Editing an antibody Fv against a Caulobacter DUF4926 protein

The target is a DUF4926 domain-containing protein from an unclassified Caulobacter.

Target sequence: MLDELDVVALLVDRPDLGLSKGQTGTIVCVYGKREAFEVEFVDDDGFTYGLETFRPEELLKLHFTKAA

Starting Fv, numbered sequentially along each chain: VH: QVQLPESGPRLVKPSETLSLTCSVSGESISSGGYEWTWIRQHPGKGLEWIGNIDYSGSTNYSPSLKTRLTISIDTSKNQFYLRLNSATAADTAVYYCARVFADEFEGRSIPHGIGVWGQGTTVTVSS VL: DIVMTQSPLSLPVTPGEPASISCRSSQSSLNNRRANIVDWYLQKPGQSPQLLIYLIFIRASGVPDRFSGSGSGTYFTLKISRVEAEDVGVYYCMQLSDLPSTFGQGTKVEIK

Structure prediction before any mutation:
């Protein structure tokens, strides 16, 4: 289940947004009953280069668990 | 089912105050997560956002109207209100109240859909 | 204030054919670190407006899937894959990203 502050990867190319499958971002807003998500994309210098709305099926939640 | 009937005088004289009430039925206006909103439509023209209020009484006003505009809320009556002082013929319009979903982004309310509209009430400002 | 400019302003249609309405904002919400919040509304003759699409692409409850929304940056589109006679009326886009919220001028869709 996707939630605010989750780190996600794009599951689709979005050339209309200048974004590609596999790019990672952070969920900064959850809309309604998780019908859409606002995702922020930040470059290596800390600048926001994308702030876009996605459907849940366009996003993969990334898990940051220890390797054991 | 949520309904938002508007009520108030349909004829207002120039220089007087235009006052409208939106009565919310089918849910409590005290619930968070909404912006209670006024929108108007001049004869033969498009839609104009006037302003909103949340259940805590926090308001936002259209800059073109804000010097004459007060929006208020009475949660005990399940109503919110529009007052527009110093009315002129330019204020003649159909007035709608509306409920807008709102979430939060960086401490700001983020509206994202006017899902429920009142039926509209025509207010004429004329001598 | 963000100005929303719709095109076309008048759209005569033949039932069964596709239709497309565009909406352009005068500035991007990214410049102020705000999400792009764009809705589409239909006002049928003699009725209050009704929500069709919110958050650029989410169909409101009960809205047929022949309606779709898309867009980013400053350019947004409502498409009707096959127009029906009941789709006549005035369509408005609206930005809710920045105060004051603003509507486009409206696009009148009518059967030709």

All structures here are computer models, and the effects on binding are predicted from them rather than measured.

1. The first round changes light leucine 55 to valine, at a CDR-L2 position that rests against target Tyr31. Predicted binding is improved, and the edit is kept. Valine retains Tyr31 and also meets target Thr53, so its shorter, branched side chain probably fits better between them. Nearby, heavy Asp103 and Phe105 gain contacts, while heavy Glu106 comes close to target Glu40.

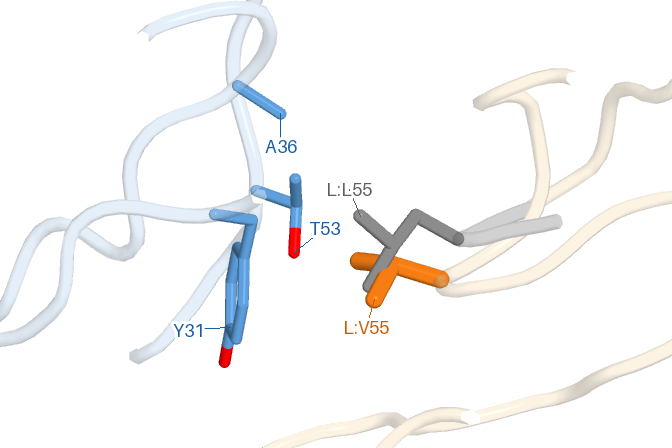
Light leucine 55 (gray) to valine (orange), with target Tyr31, Ala36 and Thr53 (blue). Here and below, any dashes link polar atoms that lie close in one sampled model; some don't hold up in repeat predictions, and the text doesn't count them.

2. Heavy Glu106, in CDR-H3, sits near the like charge of target Glu40. Changing heavy glutamate 106 to arginine leaves predicted binding essentially unchanged, so glutamate stays. Arginine forms a salt bridge with Glu40, but heavy Phe105 loses its contact with that residue, and the two effects may cancel.

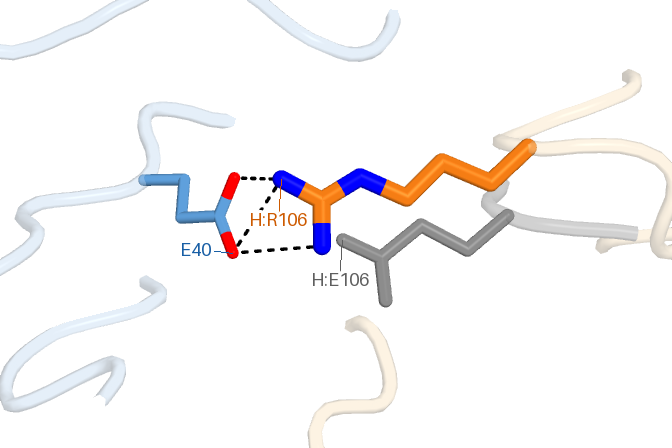
Heavy glutamate 106 to arginine, with target Glu40.

3. Light isoleucine 58 to arginine replaces a CDR-L2 side chain lying against target Tyr31, Glu35 and Ala36. The variant scores below the best design so far and is dropped. It cannot be placed reliably on the target, so its contacts are unknown. A long, charged side chain may be hard to accommodate here, even beside an acidic residue.

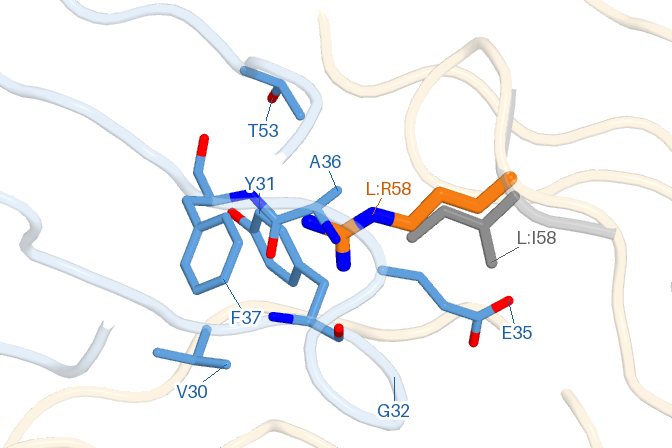
Light isoleucine 58 to arginine, overlaid on the earlier pose near target Tyr31, Glu35 and Ala36.

4. In CDR-L1, light leucine 30 to proline alters a residue touching target Gly50. Predicted binding holds level, and the edit is not adopted. Proline makes no consistent contact with the target, which suggests that the leucine contact contributes little.

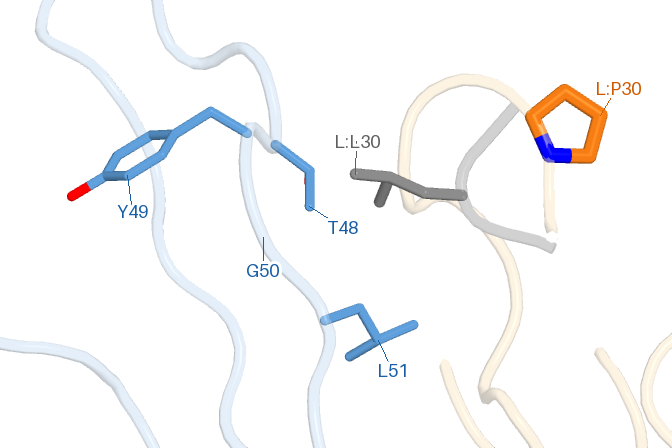
Light leucine 30 to proline, with target Thr48, Tyr49, Gly50 and Leu51.

5. Light valine 55 to aspartate changes the side chain lying against target Tyr31 and Thr53. The result is a large predicted loss, and valine remains. No dependable model of the complex emerges. A plausible cause is the cost of stripping water from a carboxylate in a place that suits nonpolar packing.

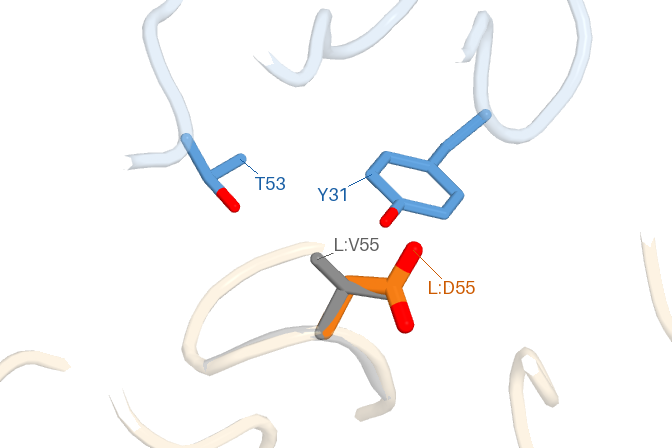
Light valine 55 to aspartate, overlaid on the earlier pose with target Tyr31 and Thr53.

6. Heavy histidine 112 to tyrosine enlarges a CDR-H3 ring that contacts target Tyr31. The variant scores about level with the best design so far, which stays as it is. Tyrosine reaches target Gly32 as well as Tyr31, and CDR-L1 gains contacts with target Tyr49 and Leu51. Heavy Asp103 and Phe105 lose packing, however, perhaps offsetting those additions.

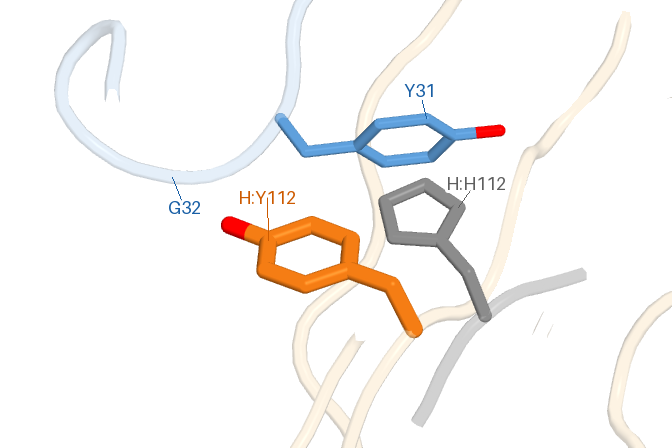
Heavy histidine 112 to tyrosine, with target Tyr31 and Gly32.

7. Heavy glutamate 106 to aspartate shortens the acidic side chain near target Glu40. The edit is computed to be neutral and is set aside. Aspartate has no stable target contact; heavy Ile110 picks up target Cys29, while heavy Phe105 leaves Glu40. Since neither reversing nor withdrawing the charge helps, position 106 appears to matter little.

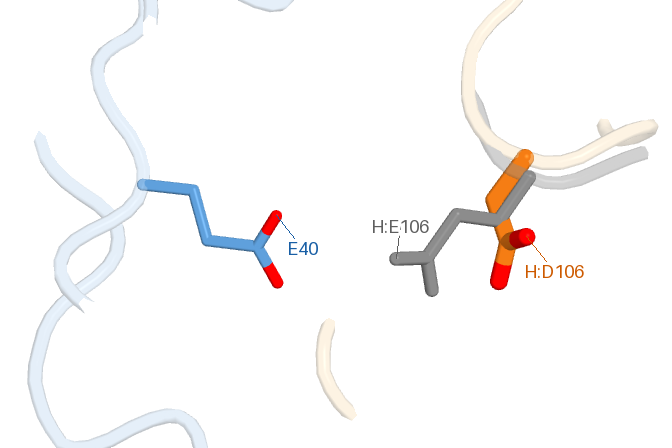
Heavy glutamate 106 to aspartate, with target Glu40.

8. Heavy Asp103, in CDR-H3, touches target Cys29 and lies near the like charge of target Glu4. Changing heavy aspartate 103 to isoleucine reduces predicted binding, and the edit is discarded. The modelled placement is too uncertain to show why. This position may prefer a smaller or more polar side chain.

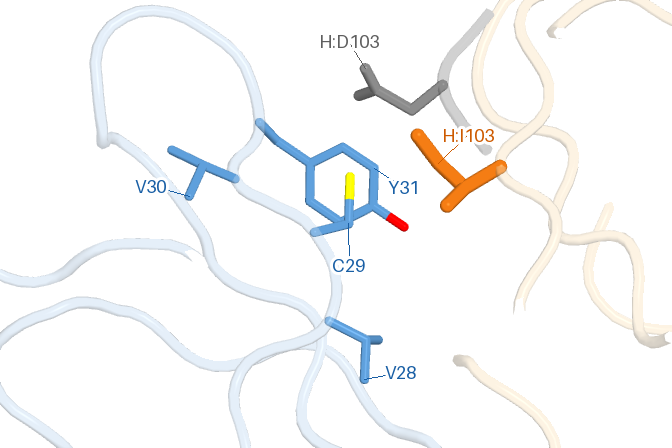
Heavy aspartate 103 to isoleucine, with target Val28, Cys29, Val30 and Tyr31.

9. Heavy aspartate 103 to threonine replaces the same residue beside target Cys29 and Glu4. This gives a predicted gain and is carried forward. Threonine only grazes target Tyr31, while heavy Phe105 trades target Glu40 for Cys29. The like-charge pairings at heavy 103 and 106 both disappear. Threonine may succeed because it removes a negative charge while staying small and polar, unlike isoleucine.

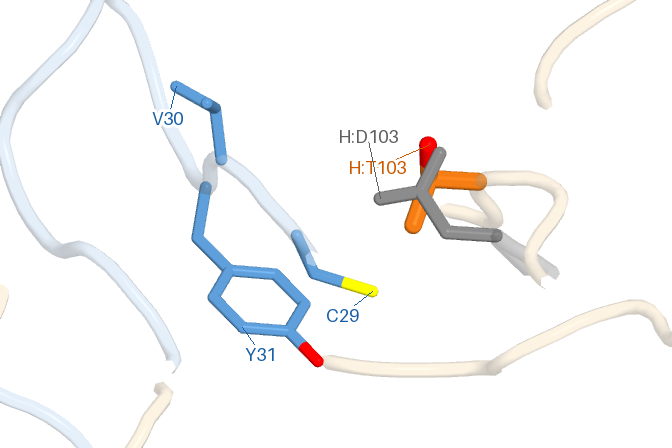
Heavy aspartate 103 to threonine, with target Cys29, Val30 and Tyr31.

10. This round combines heavy histidine 112 to tyrosine with light tyrosine 54 to phenylalanine. The histidine contacts target Tyr31, and the light tyrosine, a framework residue, contacts target Gly32. Together the edits are computed to be favorable, and both are kept. Heavy Tyr112 lies against Tyr31 and Gly32 and hydrogen-bonds to the Gly32 backbone, while light Phe54 just brushes target Glu35. Heavy Thr103 also gains a hydrogen bond to the backbone of target Val30. These bonds may explain the gain, but neither edit can take sole credit: Tyr112 was neutral in an earlier background, and Phe54 is untested alone.

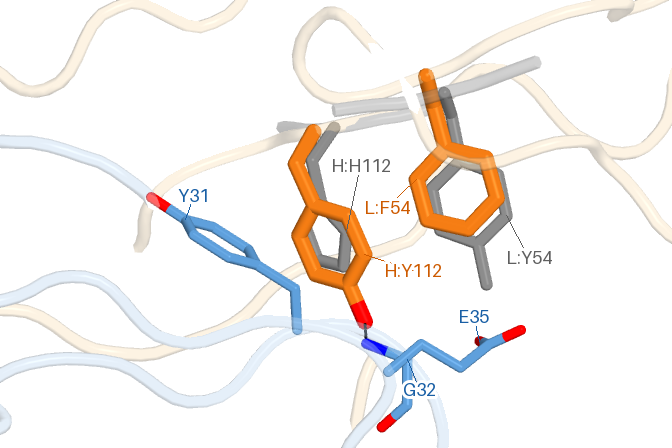
Heavy histidine 112 to tyrosine and light tyrosine 54 to phenylalanine, with target Tyr31, Gly32 and Glu35.

11. Heavy phenylalanine 105 to tyrosine adds a hydroxyl to the CDR-H3 ring covering target Val28, Cys29 and Leu51. Predicted binding is unchanged, so phenylalanine stays. Tyrosine keeps Val28 and Leu51 but gives up Cys29. Either aromatic ring seems adequate for this hydrophobic patch.

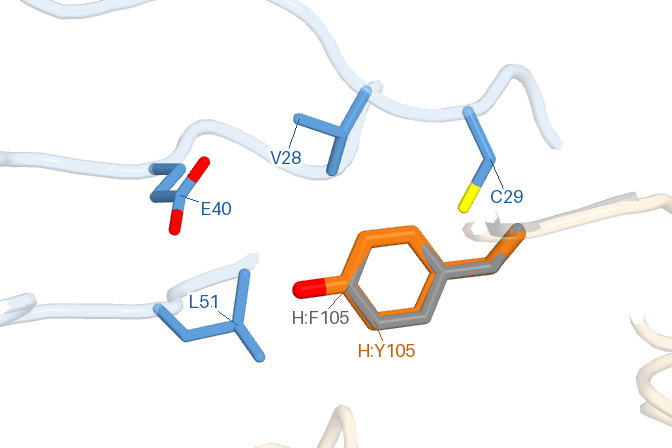
Heavy phenylalanine 105 to tyrosine, with target Val28, Cys29, Glu40 and Leu51.

12. Light phenylalanine 57 to tyrosine makes the same substitution in CDR-L2, where the ring nestles against target Ala36, Thr53, Phe54 and Arg55. The variant scores far below the best design so far and is rejected. Tyrosine hydrogen-bonds to the backbone of target Thr53, Phe54 and Arg55, but no longer packs against Ala36 or Phe54. Accommodating the hydroxyl probably displaces the ring from a snug site, at a cost the hydrogen bonds do not repay.

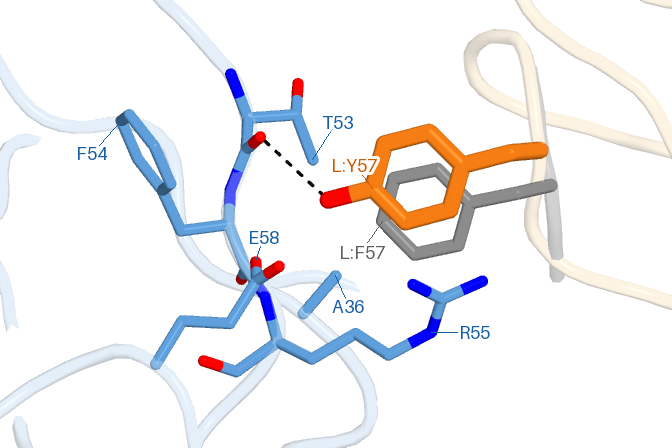
Light phenylalanine 57 to tyrosine, with target Ala36, Thr53, Phe54 and Arg55.

13. Light isoleucine 58 to valine trims a side chain now touching target Glu35 and Ala36. Predicted binding improves, and valine joins the design. It keeps only the Glu35 contact, while light Phe54 settles against target Gly32. The smaller residue may let its neighbors sit closer to the target.

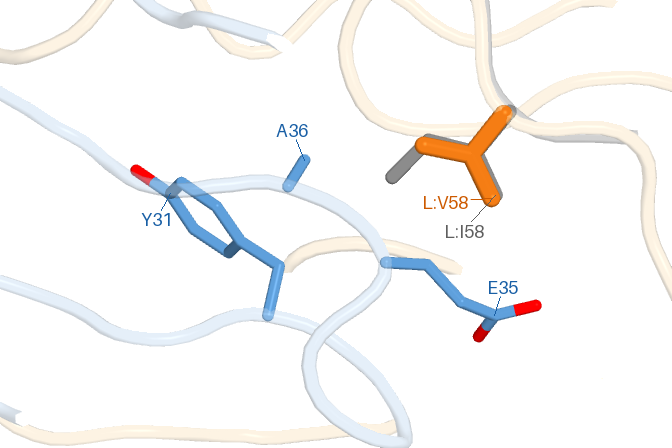
Light isoleucine 58 to valine, with target Tyr31, Glu35 and Ala36.

14. Light alanine 35 to phenylalanine puts a ring at a CDR-L1 position that touches target Glu38. The variant scores above the best design so far and replaces it. Phenylalanine keeps Glu38 and extends to target Cys29 and Leu51, probably burying nonpolar surface that a methyl group cannot reach.

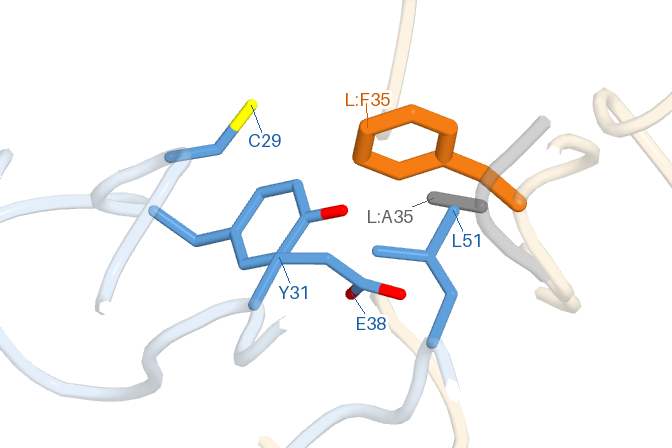
Light alanine 35 to phenylalanine, with target Cys29, Tyr31, Glu38 and Leu51.

15. Light isoleucine 37 to leucine moves the branch point of a CDR-L1 side chain in glancing contact with target Tyr31. There is no clear predicted gain or loss, and isoleucine is retained. Leucine meets Tyr31 more fully, but light Ser72 loses its hydrogen bond to the backbone of target Asp16, possibly an even trade.

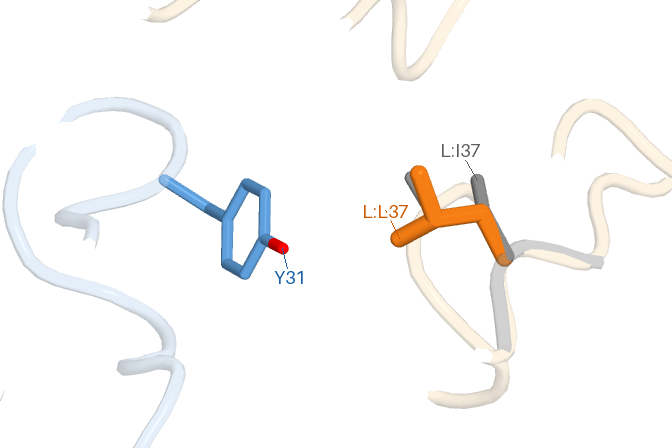
Light isoleucine 37 to leucine, with target Tyr31.

16. Light valine 55 to leucine restores the starting residue where valine contacts target Tyr31 and Thr53. The reversal is computed to be unfavorable, so valine stays. Leucine holds Tyr31 but loses Thr53, and light Phe54 parts from target Gly32. As in round 1, valine's compact shape appears to fit better.

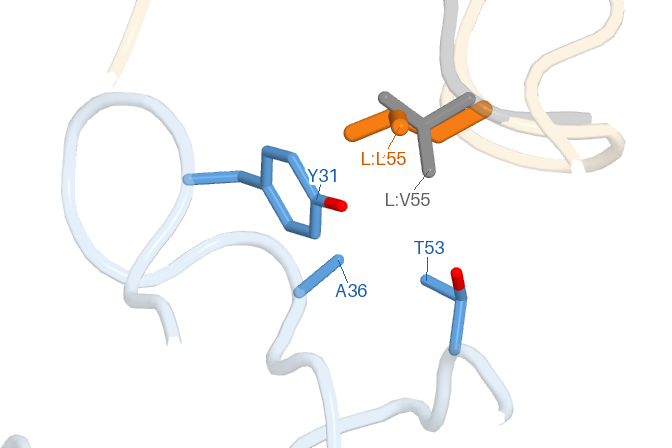
Light valine 55 to leucine, with target Tyr31, Ala36 and Thr53.

The best design overall comes from round 14 and scores far above the start in predicted binding. It carries heavy Thr103 and Tyr112 together with light Phe35, Phe54, Val55 and Val58, and its interface is modelled with confidence.

Final Fv: VH: QVQLPESGPRLVKPSETLSLTCSVSGESISSGGYEWTWIRQHPGKGLEWIGNIDYSGSTNYSPSLKTRLTISIDTSKNQFYLRLNSATAADTAVYYCARVFATEFEGRSIPYGIGVWGQGTTVTVSS VL: DIVMTQSPLSLPVTPGEPASISCRSSQSSLNNRRFNIVDWYLQKPGQSPQLLIFVIFVRASGVPDRFSGSGSGTYFTLKISRVEAEDVGVYYCMQLSDLPSTFGQGTKVEIK

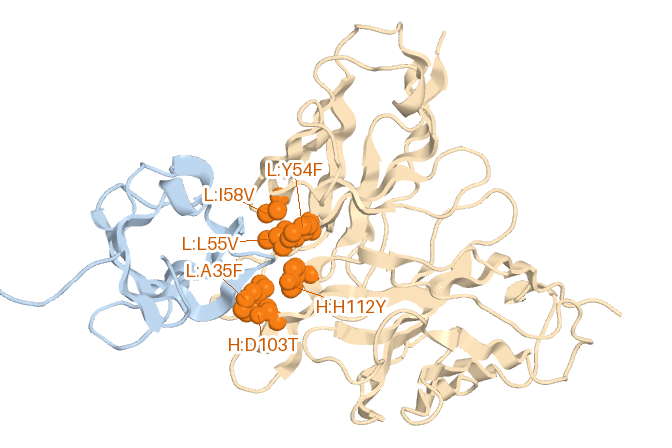
The final complex, with the target in pale blue, the binder in pale orange and the side chains that differ from the start as orange spheres.

Against this target, the predictions favor closely fitted, mostly uncharged side chains over the strands around target Cys29, Tyr31, Leu51 and Thr53. Aromatic rings suit the patch formed by target Val28, Cys29 and Leu51: phenylalanine at light 35, and phenylalanine or tyrosine at heavy 105. CDR-L2 does best with compact valines at light 55 and 58 and with phenylalanine at light 57. Heavy 103 favors small, neutral, polar threonine. Heavy Tyr112 and light Phe54 are favored as a pair around target Gly32, where the tyrosine supplies a hydrogen bond to the backbone. The modelled interface also includes a salt bridge from light Arg33 to target Glu40 and a hydrogen bond from light Ser72 to target Asp16, though neither binder position is tested.

The predictions argue most strongly against aspartate at light 55 and tyrosine at light 57, and also against leucine at light 55, arginine at light 58 and isoleucine at heavy 103. Although the target surface is acidic, neither added arginine brings a predicted gain, so shape and packing appear to be better guides here than charge pairing alone.